Mutating a nanobody against MraZ

A phenylalanine on a helix near the target's C-terminus stood out in the site, surrounded by loop and framework side chains of the starting nanobody. The target was the transcriptional regulator MraZ from Spirochaetota. All structures were computed, and each change in binding reflected a prediction model's assessment of the interface rather than a measurement.

Target sequence: MKKYFYGEYLNTLDEKGRIAFPAKLREILGGEVIWITKGMDNDRSLMIYSPEEWDKLLQDLDGKINIYNRDSRWLYRKFIAPAREVVIDKNGRIAIPHSLREYANLKKDCVFLGMNKVIELWDVDTFNDEDSKASENGINSFEELGRLSKQPSMN

Starting nanobody: QVQLVESGGGLVQAGGSLRLSCAASGIILSIYAMGWYRQAPGKERELVAGIRSNDGKTYYADSVKGRFTISRDNAKNTVYLQMNSLKPEDTAVYYCAAFRLRGRFYVYWGQGTQVTVSS

Predicted complex (target, then binder):
């Protein structure tokens, strides 16, 4: 059976930079180890991978990355260099490295988002602010969404 | 399995009031923008009221401004529409919707609740 991360989970970051890893996501993960790094597309979020998905990412990059190429170096700086292996402790919590907490502006209320093969972690206020920035003209954005009327694409 | 369930609709005389509720399961409303929309027979669905996720700023269609109020209760994962001074032209099926303003490919819609305002 294929493993798919899904759902939305609110948890609170403690003063020591630890946060409960959602039980449902832990069940799907099937282990105690994750890889965590910076979010995609300069999102002020964190991306969380299972060890299996992290290995797949590295293998996919292995034949395509040339460290003497400028674009390859920026990919390394963005995803590889800041990445950390983290263990879910006996209390079901993960310790978010300080540099990654600063990058994602993680303060207190955070949300985990199951994103199929990966998990995103956002500060709730940051997530909501980024979402609202996509709205150019307040009410017009709400009117446009009503006109879309389409059901989501089915996978 | 996301589910939005509207309730509180019904038949009311002009000038009366109703309160619609939209209870959500499978999503966390505090990270979604929410909207109430309505559709009368033979007409296109139109925005009634909206509320943003980040600061709770509200927006209203001109036809309902001053009469309708959208609000949310994050602890109950529920959004409300208080409708006062109802008019026959407010008669419609009312739908709630949850969406992210940035990723607007996916809009979750409720099944709708009928509001009928008699003269």
């Amino acid at each position: 059976m294929k493993k798919y991360f899904y759902g939305e989970y609110l948890n609170t970051l403690d003063e020591k930079g630890r946060i409960a890893f959602p039980a449902k996501l832990r069940e799907i993960l099937g282990g105690e180890v994750i890889w965590i790094t910076k979010g995609m597309d300069n999102d002020r979020s964190l991306m969380i991978y299972s060890p299996e998905e992290w290995d797949k990412l590295l293998q996919d990059l292995d034949g395509k990355i040339n460290i003497y190429n400028r674009d390859s170096r920026w990919l390394y700086r963005k995803f590889i260099a800041p990445a950390r292996e983290v263990v879910i402790d006996k209390n079901g919590r993960i310790a978010i490295p300080h540099s990654l907490r600063e990058y994602a502006n993680l303060k207190k209320d955070c949300v985990f988002l199951g994103m199929n093969k990966v998990i995103e972690l956002w500060d709730v206020d940051t997530f909501n602010d980024e979402d609202s920035k996509a709205s150019e003209n307040g009410i017009n954005s709400f009117e446009e969404l009503g006109r879309l009327s389409k059901q989501p694409s089915m996978n | 399995q996301v589910q939005l369930v509207e309730s509180g609709g019904g038949l009311v005389q002009a000038g009366g009031s109703l309160r619609l509720s939209c209870a959500a399961s499978g999503i966390i409303l505090s990270i979604y923008a929410m909207g109430w929309y309505r559709q009368a027979p033979g007409k296109e669905r139109e925005l009634v009221a909206g509320i943003r996720s980040n600061d709770g700023k509200t927006y209203y269609a001109d036809s309902v401004k001053g009469r309708f109020t959208i609000s949310r209760d994050n602890a109950k994962n529920t959004v409300y529409l208080q409708m006062n001074s109802l008019k026959p032209e407010d008669t419609a099926v009312y739908y709630c919707a949850a969406f992210r303003l940035r990723g607007r490919f996916y809009v979750y819609w409720g099944q709708g609740t009928q509001v009928t305002v008699s003269s």

Every mutation was made in the nanobody, always on the best design so far, called the incumbent.

Trial 1 combined Ile31Met in CDR1 with Ile51Phe in CDR2. Ile31 had rested against target Glu8 and Phe127, while Ile51 only grazed target Phe142. The variant was predicted to bind worse and was dropped. It gave no reliable pose, so contacts could not explain the loss.

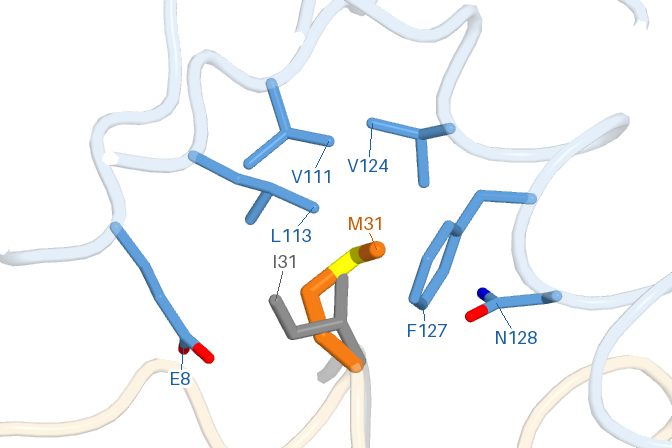
Ile31Met near target Glu8 and Phe127, with the old side chain gray, the new one orange and target residues blue. Dashes in these pictures mark polar contacts in a single prediction; the text goes by what most predictions agree on, which may be fewer bonds.

Trial 2 made Arg102Lys and Phe105Leu in CDR3. Arg102 had formed salt bridges with target Asp43 and Glu130 and a backbone hydrogen bond to Asp131; Phe105 had no consistent partner. The pair was predicted to bind better and became the incumbent. Lys102 kept those bonds and now lay against target Trp122 and Phe127, while Leu105 reached target Leu148 and Met154. Added hydrophobic contact with the charge preserved probably helped, through either mutation or both.

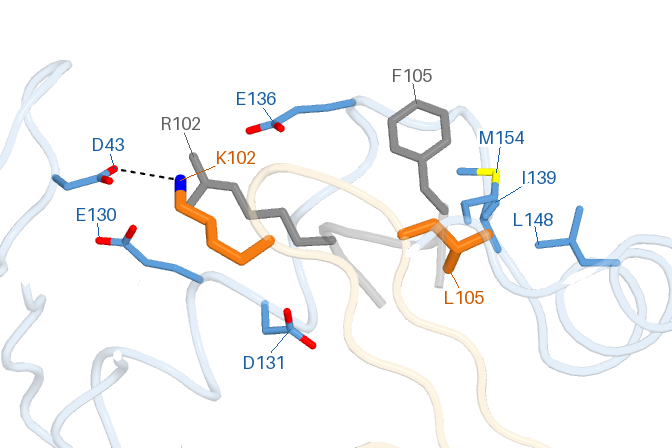
Arg102Lys and Phe105Leu with target Asp43, Glu130, Asp131, Leu148 and Met154.

Trial 3 introduced Ile51Gln and Asn54Tyr in CDR2. Ile51 had brushed target Phe142, and Asn54 had touched target Asn128 and hydrogen-bonded to Ser132. Binding was predicted to be weaker, so the incumbent stayed. Tyr54 added contact with target Asp129 but lacked the hydrogen bond, and nanobody Arg52 came off target Phe142. Either loss may have mattered.

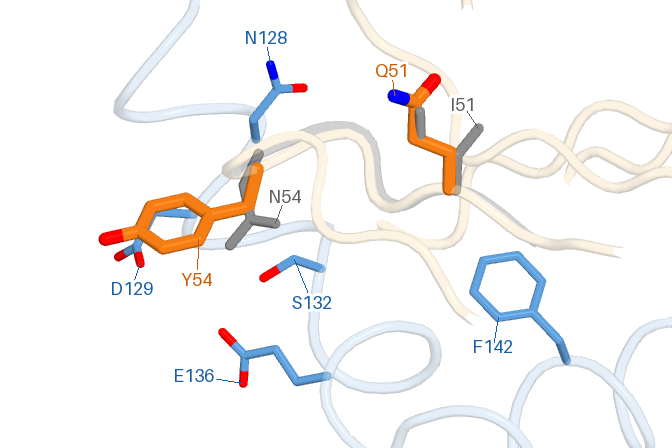
Asn54Tyr and Ile51Gln with target Asn128, Asp129, Ser132 and Phe142.

Trial 4 paired Gly103Tyr with Arg104Gly in CDR3. Gly103 had no persistent contact, and Arg104 scarcely reached target Asn155. Predicted to bind far worse, the variant was discarded. It could not be placed with confidence; shifting the glycine might have changed the loop's preferred shape.

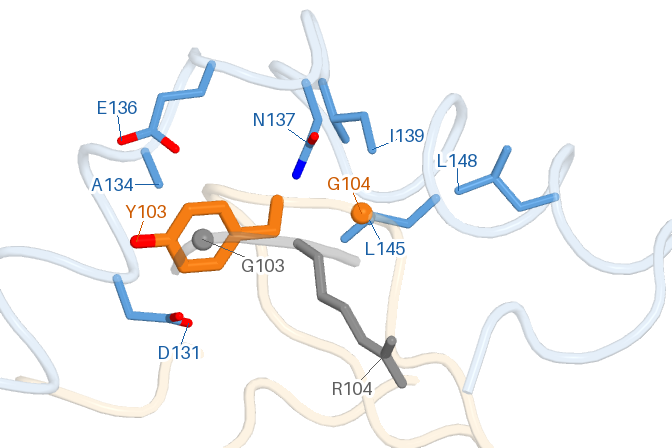
Gly103Tyr and Arg104Gly laid onto the earlier design's pose, near target Asp131, Ala134 and Leu145.

Trial 5 tested Gly50Ala in CDR2 and Arg100Tyr in CDR3. Gly50 had skimmed target Phe142, while Arg100 had formed a salt bridge with target Glu8 and leaned on Phe127. The mutations were predicted to destabilize the complex greatly and were not kept. No dependable pose emerged, but tyrosine's inability to replace the charge pairing was a plausible cause.

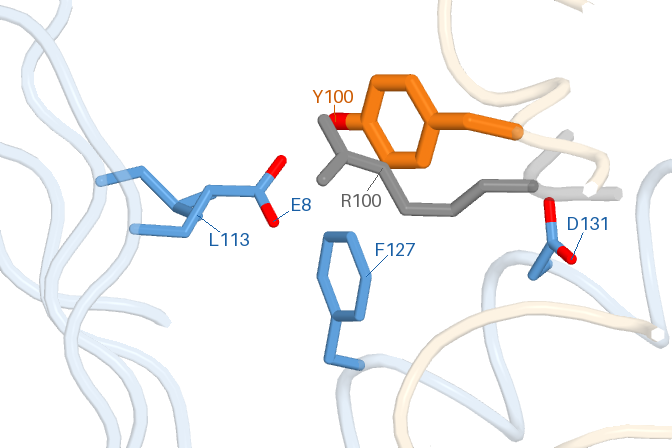
Arg100Tyr with target Glu8, Leu113, Phe127 and Asp131.

Trial 6 made Met34Tyr in CDR1 and Gly103Arg in CDR3. Met34 had marginal contact with target Phe142, and Gly103 had no regular partner. The design was predicted to bind much more weakly and was set aside. Its placement was uncertain. Position 34 usually faces a nanobody's core, so tyrosine might have disturbed the fold, though the arginine could also have been responsible.

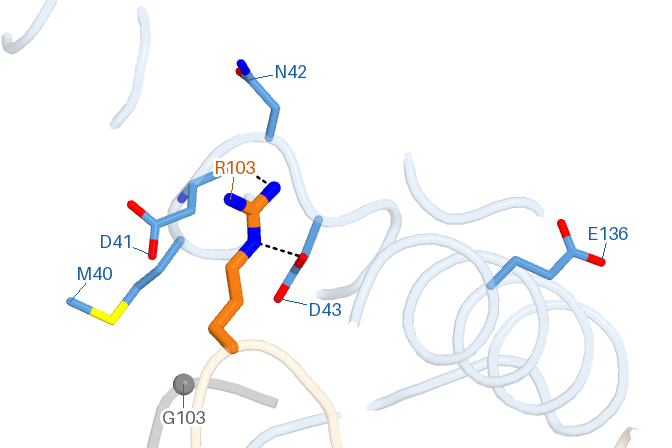
Gly103Arg near target Asp41, Asn42 and Asp43.

Trial 7 combined Tyr32Arg in CDR1 with Leu105Trp in CDR3. Tyr32 had hydrogen-bonded to target Glu8, and Leu105 had sat against target Leu148 and Met154. This pair was predicted to bind far worse, leaving the incumbent in place. Without a trustworthy pose, a lost hydrogen bond or crowding by tryptophan remained guesses.

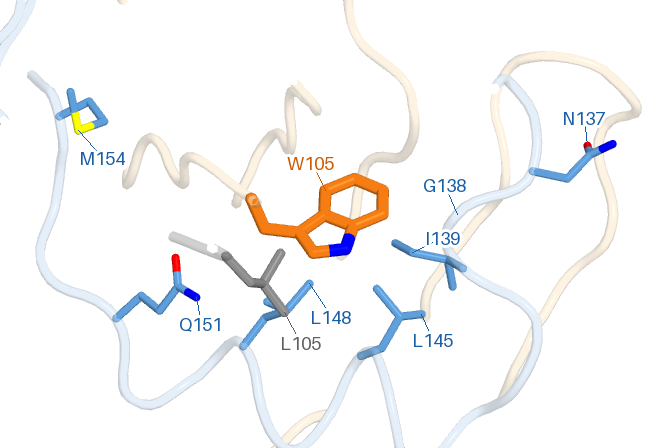
Leu105Trp with target Leu145, Leu148 and Met154.

Trial 8 introduced Ile28Leu in CDR1 and Asn54Leu in CDR2. Ile28 had lain along the target strand of Glu8, Tyr9 and Leu10, with a backbone hydrogen bond to Glu8; Asn54 had bonded to target Ser132. Much weaker binding was predicted, and neither mutation was retained. The pose was unresolved. Leucine lacks both isoleucine's strand-favoring beta branch and asparagine's polar amide, and either could have counted.

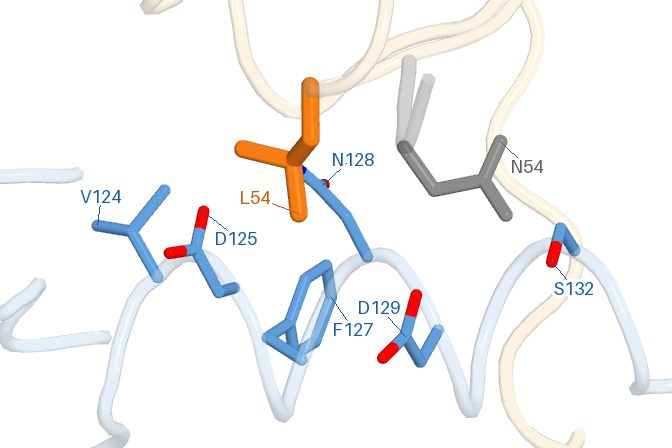
Asn54Leu laid onto the earlier design's pose, beside target Asn128, Asp129 and Ser132.

Trial 9 made Ile28Thr and Asn54Ser, again replacing the residues against the target's Glu8 strand and Ser132. The variant was predicted to bind far worse and was rejected. No convincing pose was available to explain this. Threonine is beta-branched and serine polar, so those properties alone apparently did not suffice.

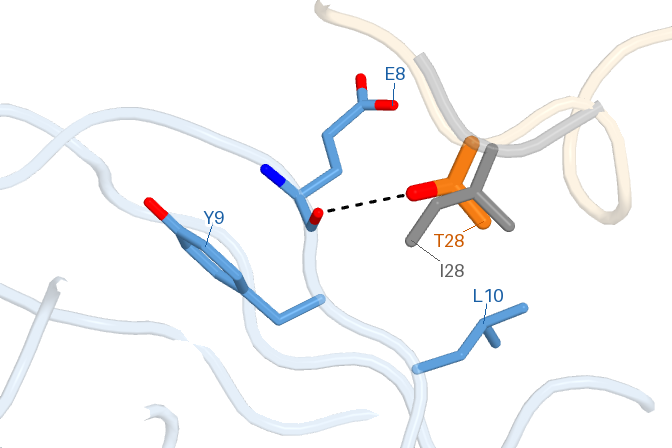
Ile28Thr beside target Glu8, Tyr9 and Leu10.

Trial 10 tested Ile28Val and Ala33Met in CDR1. Ile28 had lined the same target strand, and Ala33 had touched target Phe142. Together they were predicted to stabilize the complex, and both were carried forward. Val28 preserved the strand contacts, Met33 met target Phe142, and framework Arg45 gained a hydrogen bond to the backbone of target Gly146. Valine, both beta-branched and hydrophobic, probably suited the strand, while methionine may have filled more space beside the ring.

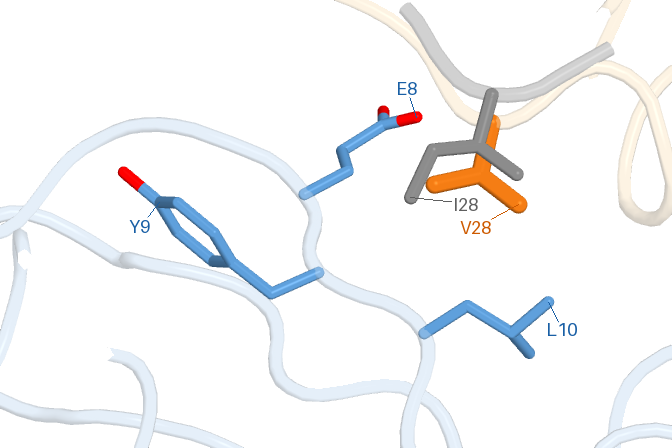
Ile28Val beside target Glu8, Tyr9 and Leu10.

Trial 11 paired Lys57Ser in CDR2 with Gly103Tyr in CDR3. Neither old residue had a lasting target contact. The design was predicted to bind more tightly and became the incumbent. Ser57 remained unengaged, but Tyr103 hydrogen-bonded to target Asp43 and Glu120 and rested on Met115, although the nanobody's new Arg45 bond disappeared. Tyrosine's ring and hydroxyl plausibly suited this mixed patch, but its effect was not isolated. The result also cast suspicion on Arg104Gly in trial 4.

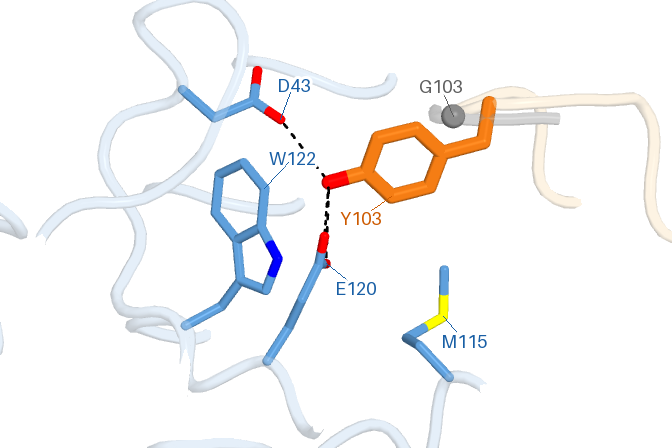
Gly103Tyr with target Asp43, Met115, Glu120 and Trp122.

Trial 12 made Leu101Ile and Tyr103Lys in CDR3. Leu101 had touched target Ala134 and Ser135, with a backbone bond to Asp131, while Tyr103 had engaged target Asp43, Met115 and Glu120. The pair was predicted to destabilize the complex severely and was dropped. Ile101 kept leucine's contacts, and Lys103 formed salt bridges with target Asp41 and Asp43 but left Met115 and Glu120. The added charge pairs seemingly could not replace the ring's fit, though a cost from isoleucine was not excluded.

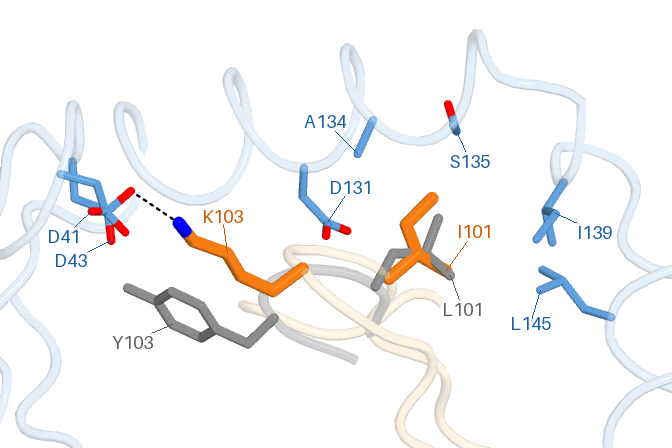
Leu101Ile and Tyr103Lys with target Asp41, Asp43, Asp131, Ala134 and Ser135.

Trial 13 introduced Ser53Asp in CDR2 and Phe99Leu in CDR3. Ser53 had hydrogen-bonded to target Asn128 through both backbone and side chain, and Phe99 had contacted target Leu145. The variant was predicted to bind far more weakly, so the incumbent stood. Leu99 added contacts with target Glu144 and Leu148, but Asp53 lost the side-chain bond and sat close to target Asp131. Repulsion between the carboxylates was a likely contributor.

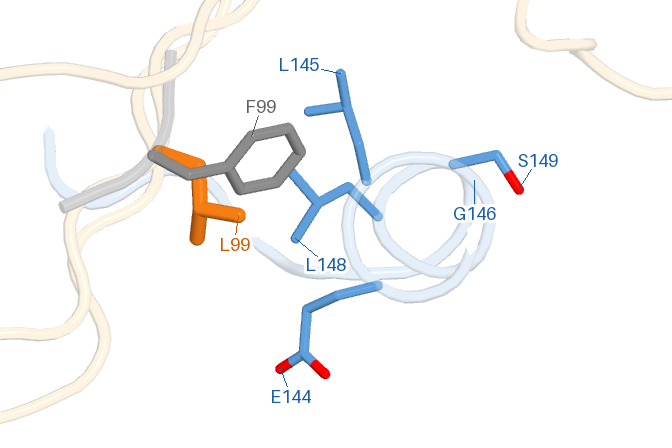
Phe99Leu with target Glu144, Leu145 and Leu148.

Trial 14 combined Ile31Thr in CDR1 with Asn54Gln in CDR2. Ile31 had by now nestled against target Val111, Val124 and Phe127, and Asn54 against target Asn128 and Ser132. The design was predicted to bind worse and was not adopted. Gln54 gained a hydrogen bond to the backbone of target Asn128, but Thr31 lost target Val111, and nanobody Lys102 lost its salt bridge to target Asp43. A smaller, polar residue at 31 probably fitted the hydrophobic patch less well.

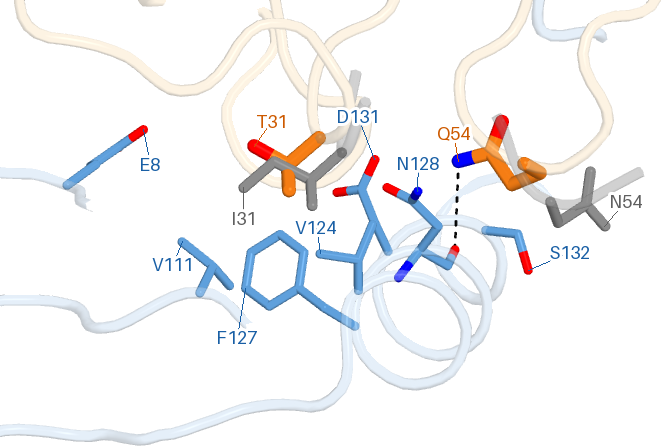
Ile31Thr and Asn54Gln with target Val111, Val124, Phe127, Asn128 and Ser132.

Trial 15 tested Ser30Leu in CDR1 and Leu101Arg in CDR3. The old residues had made backbone hydrogen bonds to target Asn128 and Asp131, respectively, with Leu101 also against target Ala134 and Ser135. Weaker binding was predicted, and the incumbent remained. Those contacts survived, Leu30 reached target Leu10 and Val124, and Arg101 added hydrogen bonds and a salt bridge with target Glu144. The contacts did not explain the result.

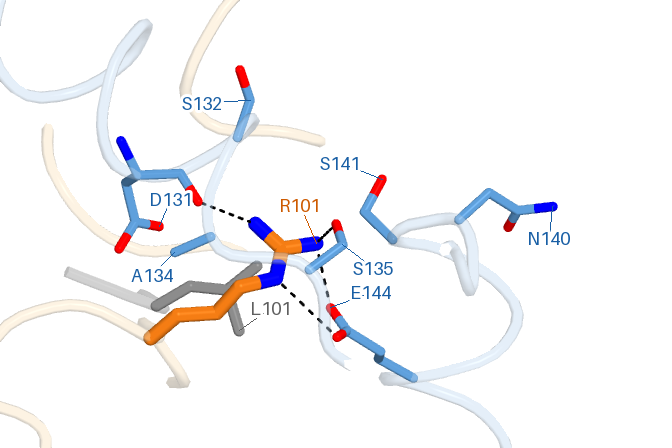
Leu101Arg with target Asp131, Ala134, Ser135 and Glu144.

The best design was that of trial 11, carrying Ile28Val, Ala33Met, Lys57Ser, Arg102Lys, Gly103Tyr and Phe105Leu. It was predicted to bind far better than the starting nanobody, with moderate confidence in the modelled interface.

Final nanobody: QVQLVESGGGLVQAGGSLRLSCAASGIVLSIYMMGWYRQAPGKERELVAGIRSNDGSTYYADSVKGRFTISRDNAKNTVYLQMNSLKPEDTAVYYCAAFRLKYRLYVYWGQGTQVTVSS

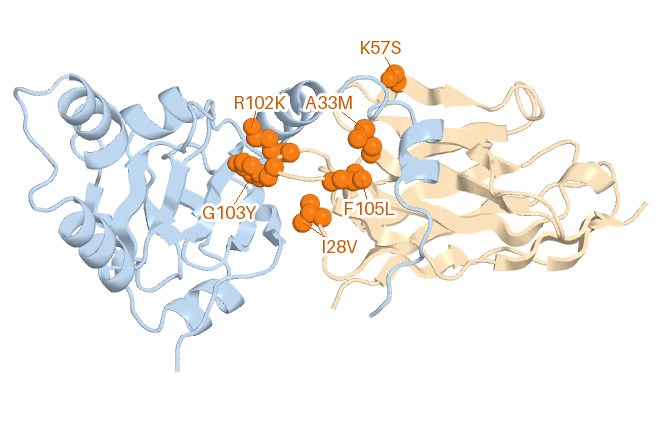
The whole final complex, with the target pale blue, the nanobody pale orange and side chains that differ from the start as orange spheres.

Because mutations came in pairs, the preferences at single positions remained inferences. In CDR1, the predictions favored a beta-branched hydrophobic residue at 28 along the target's Glu8 strand, and isoleucine at 31 against target Val111, Val124 and Phe127. Nanobody Tyr32 and Arg100 held target Glu8, while nanobody Met33, Tyr37, Leu47, Arg52 and Tyr59 surrounded target Phe142. Beside target Asn128, the neutral, polar Ser53 and Asn54 of CDR2 were never bettered.

In CDR3, the predictions favored leucine at 101, lysine at 102 reaching target Asp43 and the nearby aromatics, tyrosine at 103 against target Met115 and Glu120, and leucine at 105, although its contacts did not persist in the final model. They disfavored variants that put an acid near target Asp131, removed a side-chain partner of target Glu8, made nanobody position 28 or 31 polar, or placed a positive charge at 101 or 103. Even on this acidic surface, extra salt bridges did not ensure tighter predicted binding.